The target was a type II toxin-antitoxin system RelE/ParE family toxin from Lactobacillus gasseri: MSYLKKNCKKIIDRLDEFSAASNLSEIPSDPPPRCHPLTGNLNNKFAVDVSGNYRMIFEGYDKNDKLSIKKSEIVTIQIVAIDDYH

The starting binder was a 124-residue nanobody, numbered here sequentially rather than by an antibody scheme: EVQLVESGGGLVQPGGSLRLSCAASGRTSNVLEAGWYRQAPGKGRELVAGIQVVSSSAGYADSVKGRFTISRDNAKNTLYLQMNSLRPEDTAVYYCAFSTRLQLGFRGIAADYWGQGTLVTVSS

The two are predicted to dock like this:
Amino acid sequence: MSYLKKNCKKIIDRLDEFSAASNLSEIPSDPPPRCHPLTGNLNNKFAVDVSGNYRMIFEGYDKNDKLSIKKSEIVTIQIVAIDDYH
Amino acid sequence: EVQLVESGGGLVQPGGSLRLSCAASGRTSNVLEAGWYRQAPGKGRELVAGIQVVSSSAGYADSVKGRFTISRDNAKNTLYLQMNSLRPEDTAVYYCAFSTRLQLGFRGIAADYWGQGTLVTVSS
């Protein structure tokens, strides 16, 4: 998995936190993990912090497998990138 | 695309063991979840075991806890299900499933890709 080559403990922690949550609203918006919607050309996506310089960017899906921007509807995620804020 | 091929099914007596294999080929680098489902005659398909590929955290249906073990071999792109202490109610077609997505809440997997199934019959 190319984006998981950055194989840090924080990536593992975030994935386990997602698996334990009933929906995305249970993932805190406070640091850590600072789950938050993105803006601009990424306005349909979310991010969580992975390290001081990196974030995991993902899309959310509801129980009908449709894209959603409402955290409480989101029960499935697709990771699209792990990138540097800078 | 991901292609999945199950093997290892067969006829076994109660109390016996089988090891199922699921060979994955194609674009497997972004797989986040893998698991085994089963479908008994006249019933719906049910989750048996799932594994989060990165963390190796595994989950099991209550009916198989302590008897079945899910594992995988990254180098061979192969998922396994070790089935011990088999019972007649374990009789089913077993399917492996892979997903590039992650399902919240340990509800199973998003199951983007499926194999064709392998039959397990447990009969005295």

The site joined a helical face of the target, including L15, D16, F18 and S19, to a strand running from V75 to I79. The binder's CDR2 met the helical face, with S55 and S57 hydrogen bonding to target D16. CDR3 lay along the strand, making backbone hydrogen bonds through L102 and L104. All structures and binding outcomes here were computed, not measured.

## Variant 1

The predicted grip of L102I+F106G neither tightened nor loosened, and the starting design remained the parent, the design on which further mutations were made. In CDR3, I102 kept leucine's contacts with target L15 and F18 and its backbone bond to I77, against which it now also nestled. G106 gave up packing against target S19 but kept the backbone bond there, suggesting that the aromatic ring was dispensable.

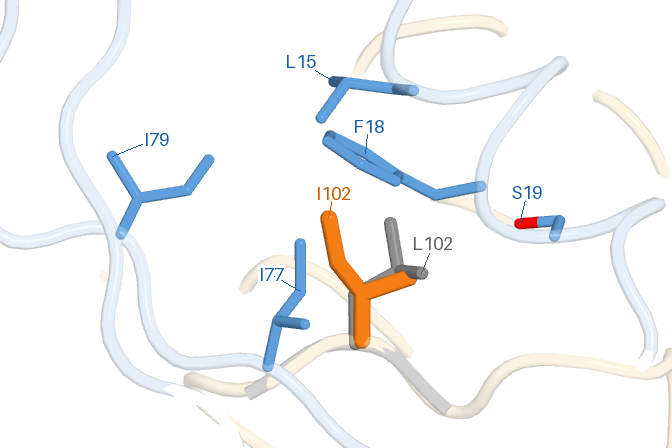
L102I beside target L15, F18 and I77, with the old side chain gray, the new one orange and target residues blue. Each close-up shows one of several predicted models, with close polar atoms joined by dashes; the text counts only contacts that most of the models share.

## Variant 2

Per the model, S55P+R101I+F106M+R107Q probably impaired recognition severely. In CDR3, R101 had formed a salt bridge with target D65 and lain against Y61, T76, I77 and Q78; the shorter, uncharged isoleucine kept only Q78. Proline in CDR2 lost the hydrogen bond to target D16, M106 and Q107 merely grazed S19, and the pose shifted. The lost polar anchors were plausible causes, though neither was tested alone.

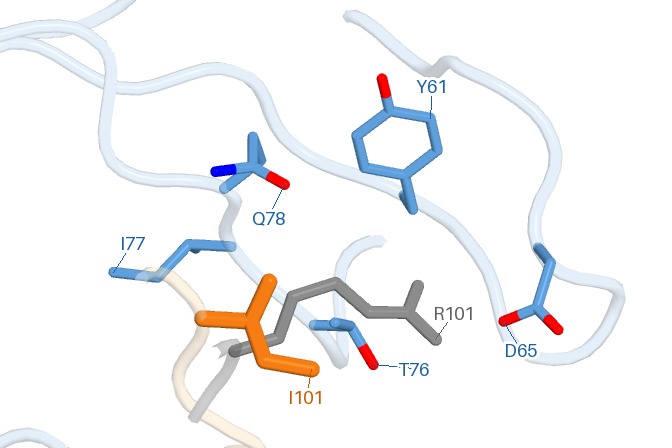
R101I with target Y61, D65, T76, I77 and Q78.

## Variant 3

With Q52N+S57A, the binder was predicted to hold the target less firmly. Both mutations shortened CDR2 side chains: N52 only brushed target L15, where glutamine had packed, and A57 lacked the hydroxyl that had bonded to D16. Binder F106 also lost its backbone bond to target S19. New packing between binder Q103 and target T76 apparently did not compensate.

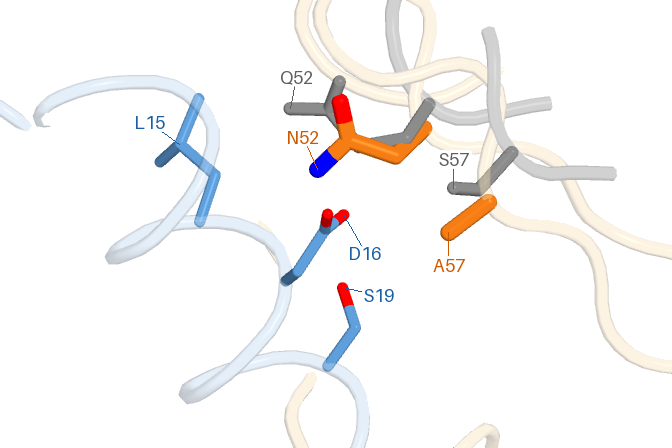
Q52N+S57A with target L15, D16 and S19.

## Variant 4

The L102N+L104A change seemed to hurt predicted binding badly, and no reliable complex emerged. In the parent, L102 had rested against target L15 and F18, while L104 sat among F18, A21, N23, L24 and V75 to I77. Making one leucine polar and truncating the other presumably removed the hydrophobic core of the interface.

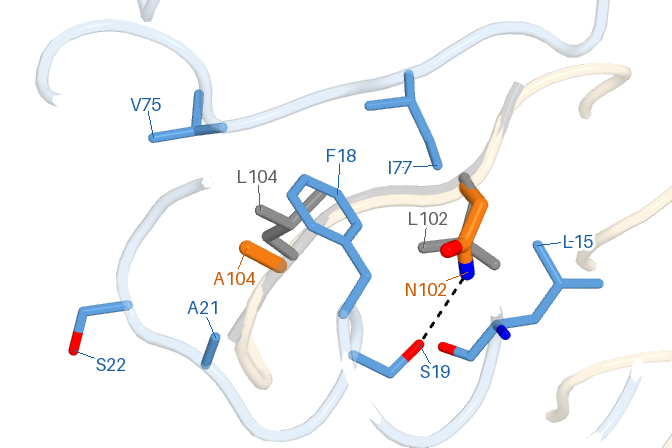
L102N+L104A with target L15, F18, V75 and I77.

## Variant 5

The N30W+T100H+R101V+G105S variant's modelled engagement likely faded sharply, leaving its placement uncertain. N30 in CDR1 had only skimmed the target's N-terminus, but the CDR3 residues had been well connected: T100 hydrogen bonded to target Q78, R101 paired with D65, and G105 made backbone bonds to S19 and A21. Valine could not form the salt bridge, and serine may have strained a turn suited to glycine, but the effects could not be separated.

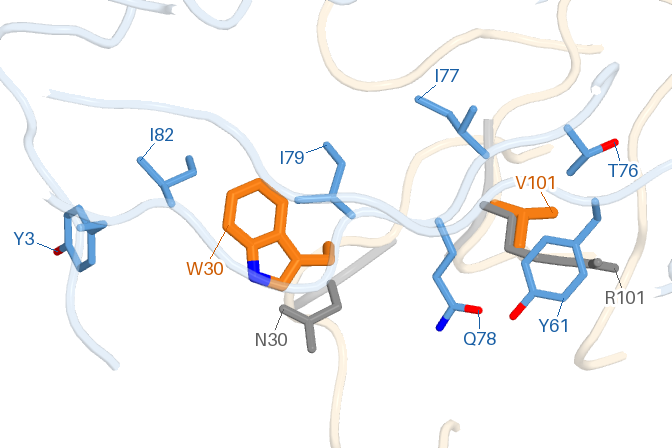
R101V+N30W with target Y3, Y61 and T76 to I79.

## Variant 6

The computed grip of S29Y+L102F+Q103E+F106H loosened. F102 kept leucine's contacts and added target S19, whereas H106 lost its backbone bond and packing there. Y29 and E103 stayed as peripheral as the residues they replaced. Elsewhere, binder V54 left target L15, S55 lost its bond to D16, and T100 its backbone bond to Q78. The larger ring at 102 may have nudged the surfaces apart.

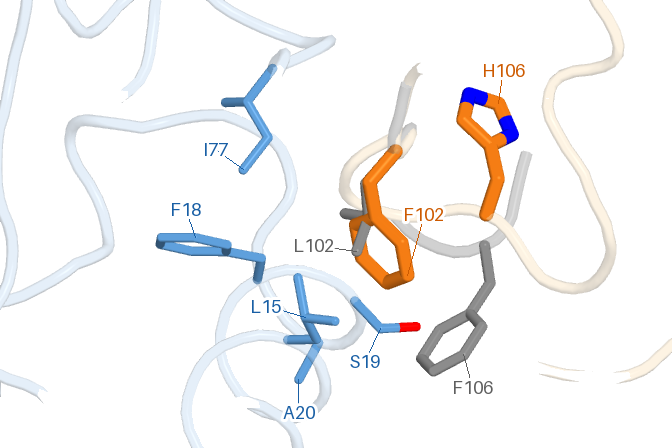
L102F+F106H with target L15, F18, S19 and I77.

## Variant 7

Per the model, N30F probably impaired recognition. Asparagine had lightly touched target M1 and Y3, while phenylalanine found no lasting partner. Binder V54 gained target I12, but L104 lost L24. An aromatic ring at this edge of CDR1 thus bought no packing, though the contacts did not fully explain the penalty.

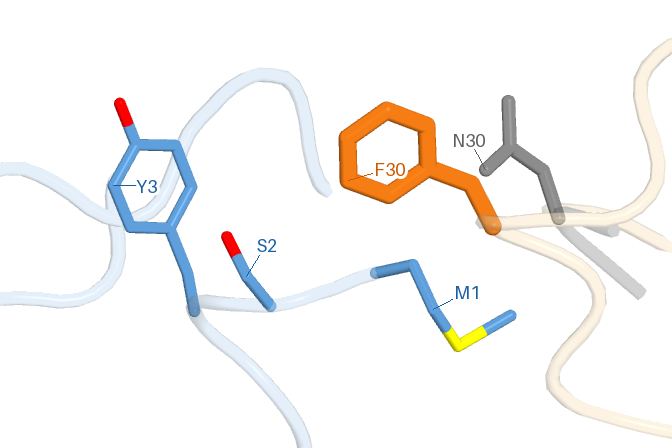
N30F near target M1, S2 and Y3.

## Variant 8

With S29V+L104D, the binder was predicted to hold the target far less firmly, and could not be placed with confidence. S29 in CDR1 had hardly reached target M1, so suspicion fell on position 104. Burying a carboxylate among target F18, L24, V75 and I77 would cost its hydration and forfeit leucine's packing.

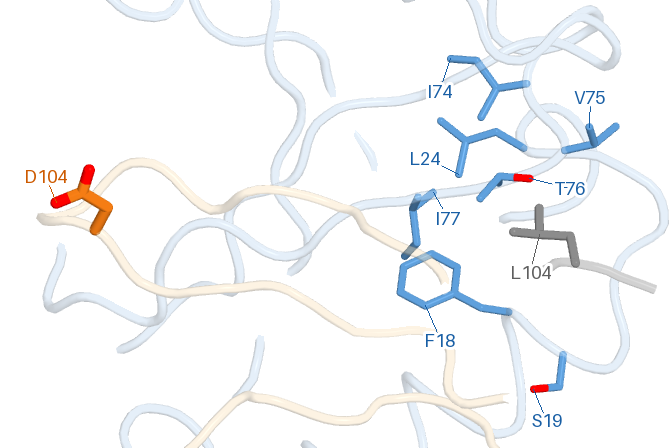
L104D laid onto the parent's pose, with target F18, L24, V75 and I77.

## Variant 9

The N30Q change seemed to do nothing for predicted binding. The longer amide settled against target M1, which asparagine had only brushed, and binder R107 picked up V75. These peripheral contacts apparently counted for little, and the starting design remained the parent.

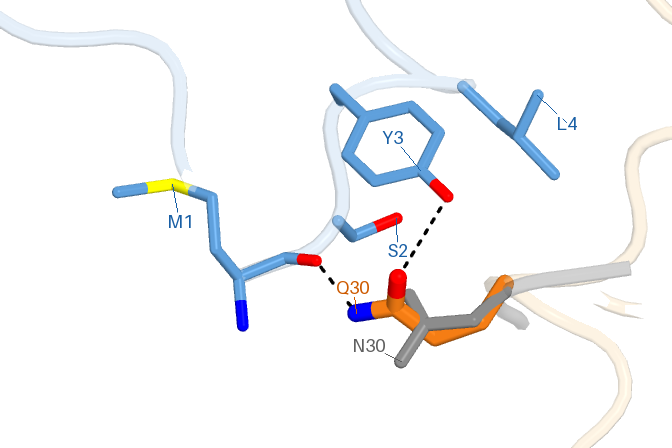
N30Q near target M1 to L4.

## Variant 10

The E33Q+Q52N+L102I+Q103S variant's modelled engagement likely intensified, and it became the parent. Q33 in CDR1 hydrogen bonded to target S19, where glutamate had made no stable contact. N52 traded packing against target L15 for a hydrogen bond to D16, and I102 extended its packing to I77 and I79. S103 remained marginal. Binder V54 gained target I12, while F106 lost its backbone bond to S19.

Q52N and L102I had both appeared earlier in variants with no predicted gain, so context probably mattered. Removing a negative charge at 33 may have helped near the acidic target D16.

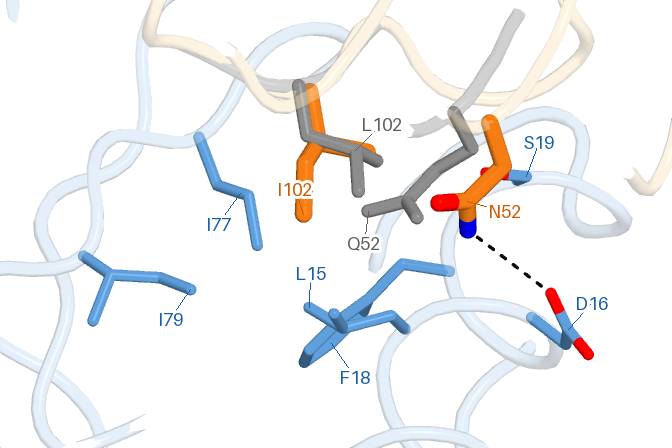
L102I+Q52N with target L15, D16, F18, I77 and I79.

## Variant 11

The predicted grip of G108D tightened, and the mutation was carried forward. Neither glycine nor aspartate made a persistent target contact from this CDR3 position, so the contacts offered no explanation. Aspartate may have restricted the loop's flexibility or altered longer-range electrostatics.

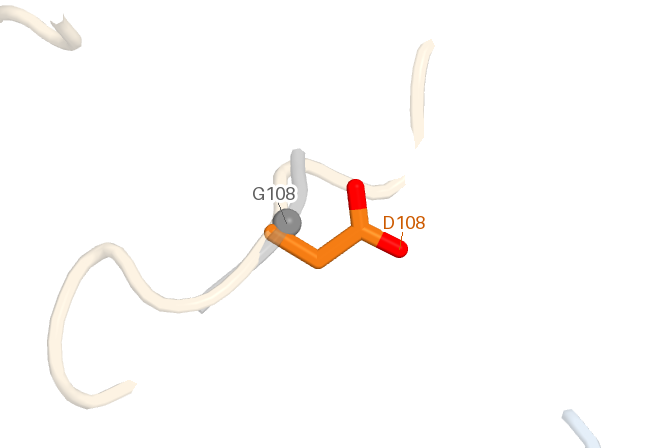
G108D, with no target residue close enough to be drawn.

## Variant 12

Per the model, V54S+S57A probably enhanced recognition, and this became the parent. V54 in CDR2 had leaned on target L4, I12 and L15; serine kept I12 and added a hydrogen bond to N7. A57 again gave up its bond to target D16, perhaps affordably now that binder N52 shared that role with S55. Binder R101 gained packing with target I77, while Q33 lost its bond to S19.

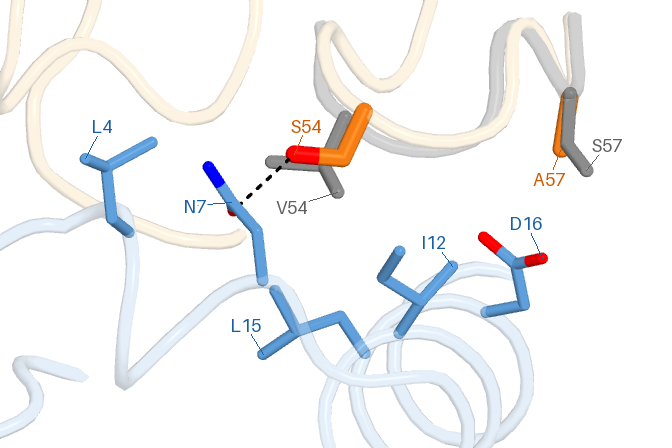
V54S+S57A with target N7, I12, L15 and D16.

## Variant 13

With N30S, the binder was predicted to hold the target just as firmly, and the parent was retained. Neither asparagine nor serine stayed in contact with the target, so exchanging small polar residues in this part of CDR1 probably left the interface undisturbed.

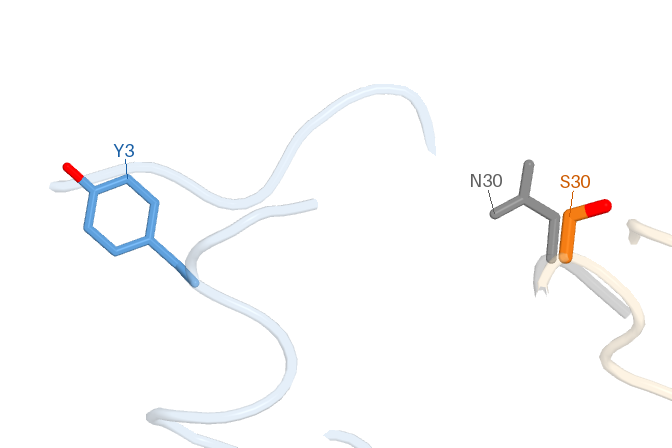
N30S near target Y3.

## Variant 14

The S54L+S55G+A57L+S103L change seemed to hurt predicted binding greatly. Each leucine found packing on the target: L54 against L4 and I12, L57 against D16 and S19, and L103 against T76. However, position 54 lost its hydrogen bond to target N7, and position 55 its bond to D16. Nonpolar bulk was probably a poor substitute, particularly beside a carboxylate needing donors or water.

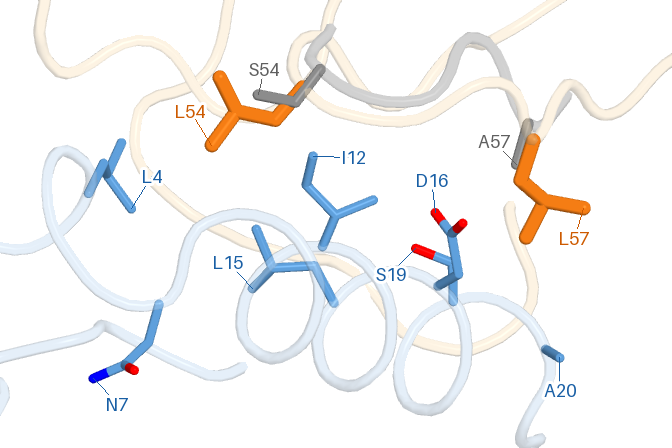
S54L+A57L with target L4, N7, I12, D16 and S19.

## Variant 15

The S55N variant's modelled engagement likely faded. Asparagine preserved serine's hydrogen bond to target D16 and added packing with I12, and binder I102 gained contact with target F18. Yet binder N52 lost its own bond to D16. The larger side chain may have disturbed the arrangement that let these CDR2 donors share the carboxylate.

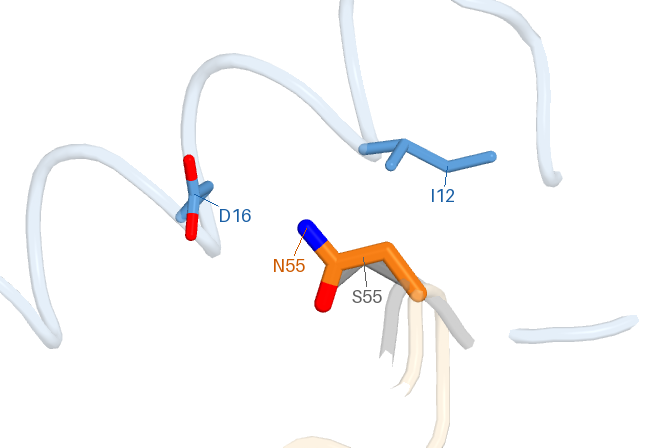
S55N with target I12 and D16.

## Variant 16

The computed grip of L32R+L104I loosened drastically. L32 in CDR1 had rested against target I79, which arginine scarcely reached. I104 kept the backbone bond to target V75 and most of leucine's neighbours, losing T76 and adding S22 and I74. A charge beside hydrophobic I79 could have been costly, as could isoleucine's different branching, and the variant did not distinguish them.

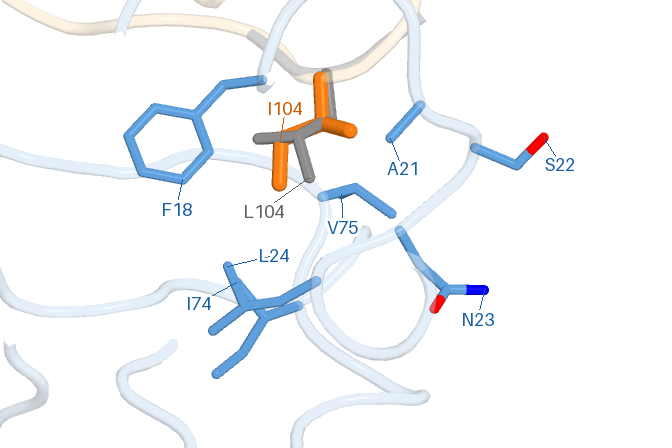
L104I with target F18, S22, L24, I74 and V75.

## Variant 17

Per the model, N30Q probably left recognition intact on this parent too, and it was not kept. This time neither amide made lasting contact with the target, consistent with position 30 lying outside the working interface.

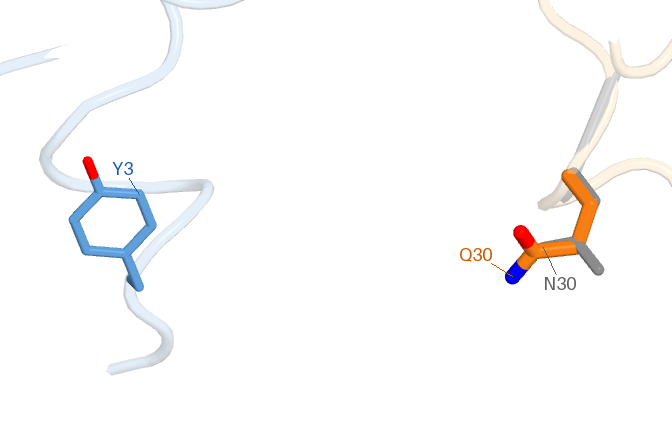
N30Q near target Y3.

## The resulting design

The best design was variant 12, carrying E33Q+Q52N+V54S+S57A+L102I+Q103S+G108D. It was predicted to bind far better than the start, with a confidently modelled interface.

Its sequence was: EVQLVESGGGLVQPGGSLRLSCAASGRTSNVLQAGWYRQAPGKGRELVAGINVSSSAAGYADSVKGRFTISRDNAKNTLYLQMNSLRPEDTAVYYCAFSTRISLGFRDIAADYWGQGTLVTVSS

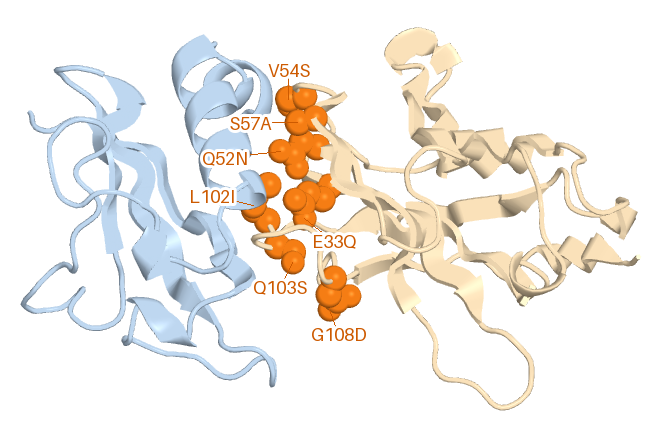
The final complex, with the target pale blue, the binder pale orange and side chains that differ from the start as orange spheres.

## What this target wants

The predictions favored a hydrophobic CDR3 core held by backbone bonds to the target's strand. That meant leucine at 104, among target F18, L24 and V75, and isoleucine or leucine at 102, against L15 and I77. Around this core they favored arginine at 101 for target D65, glycine at 105 for the backbone at S19 and A21, and leucine at 32 for I79. These preferences were inferred from contacts and combined mutations.

On the helical face they favored compact hydrogen-bond donors in CDR2: asparagine at 52 for target D16 and S19, serine at 55 for D16, and serine at 54 for N7. Aspartate at 108 was favored despite making no steady contact.

They argued against shrinking or charging 104, removing the charge at 101, enlarging 55, replacing CDR2's donors with nonpolar residues, and putting an aromatic ring at 30. Added packing did not reliably improve predicted binding, especially when it displaced hydrogen bonds to target D16.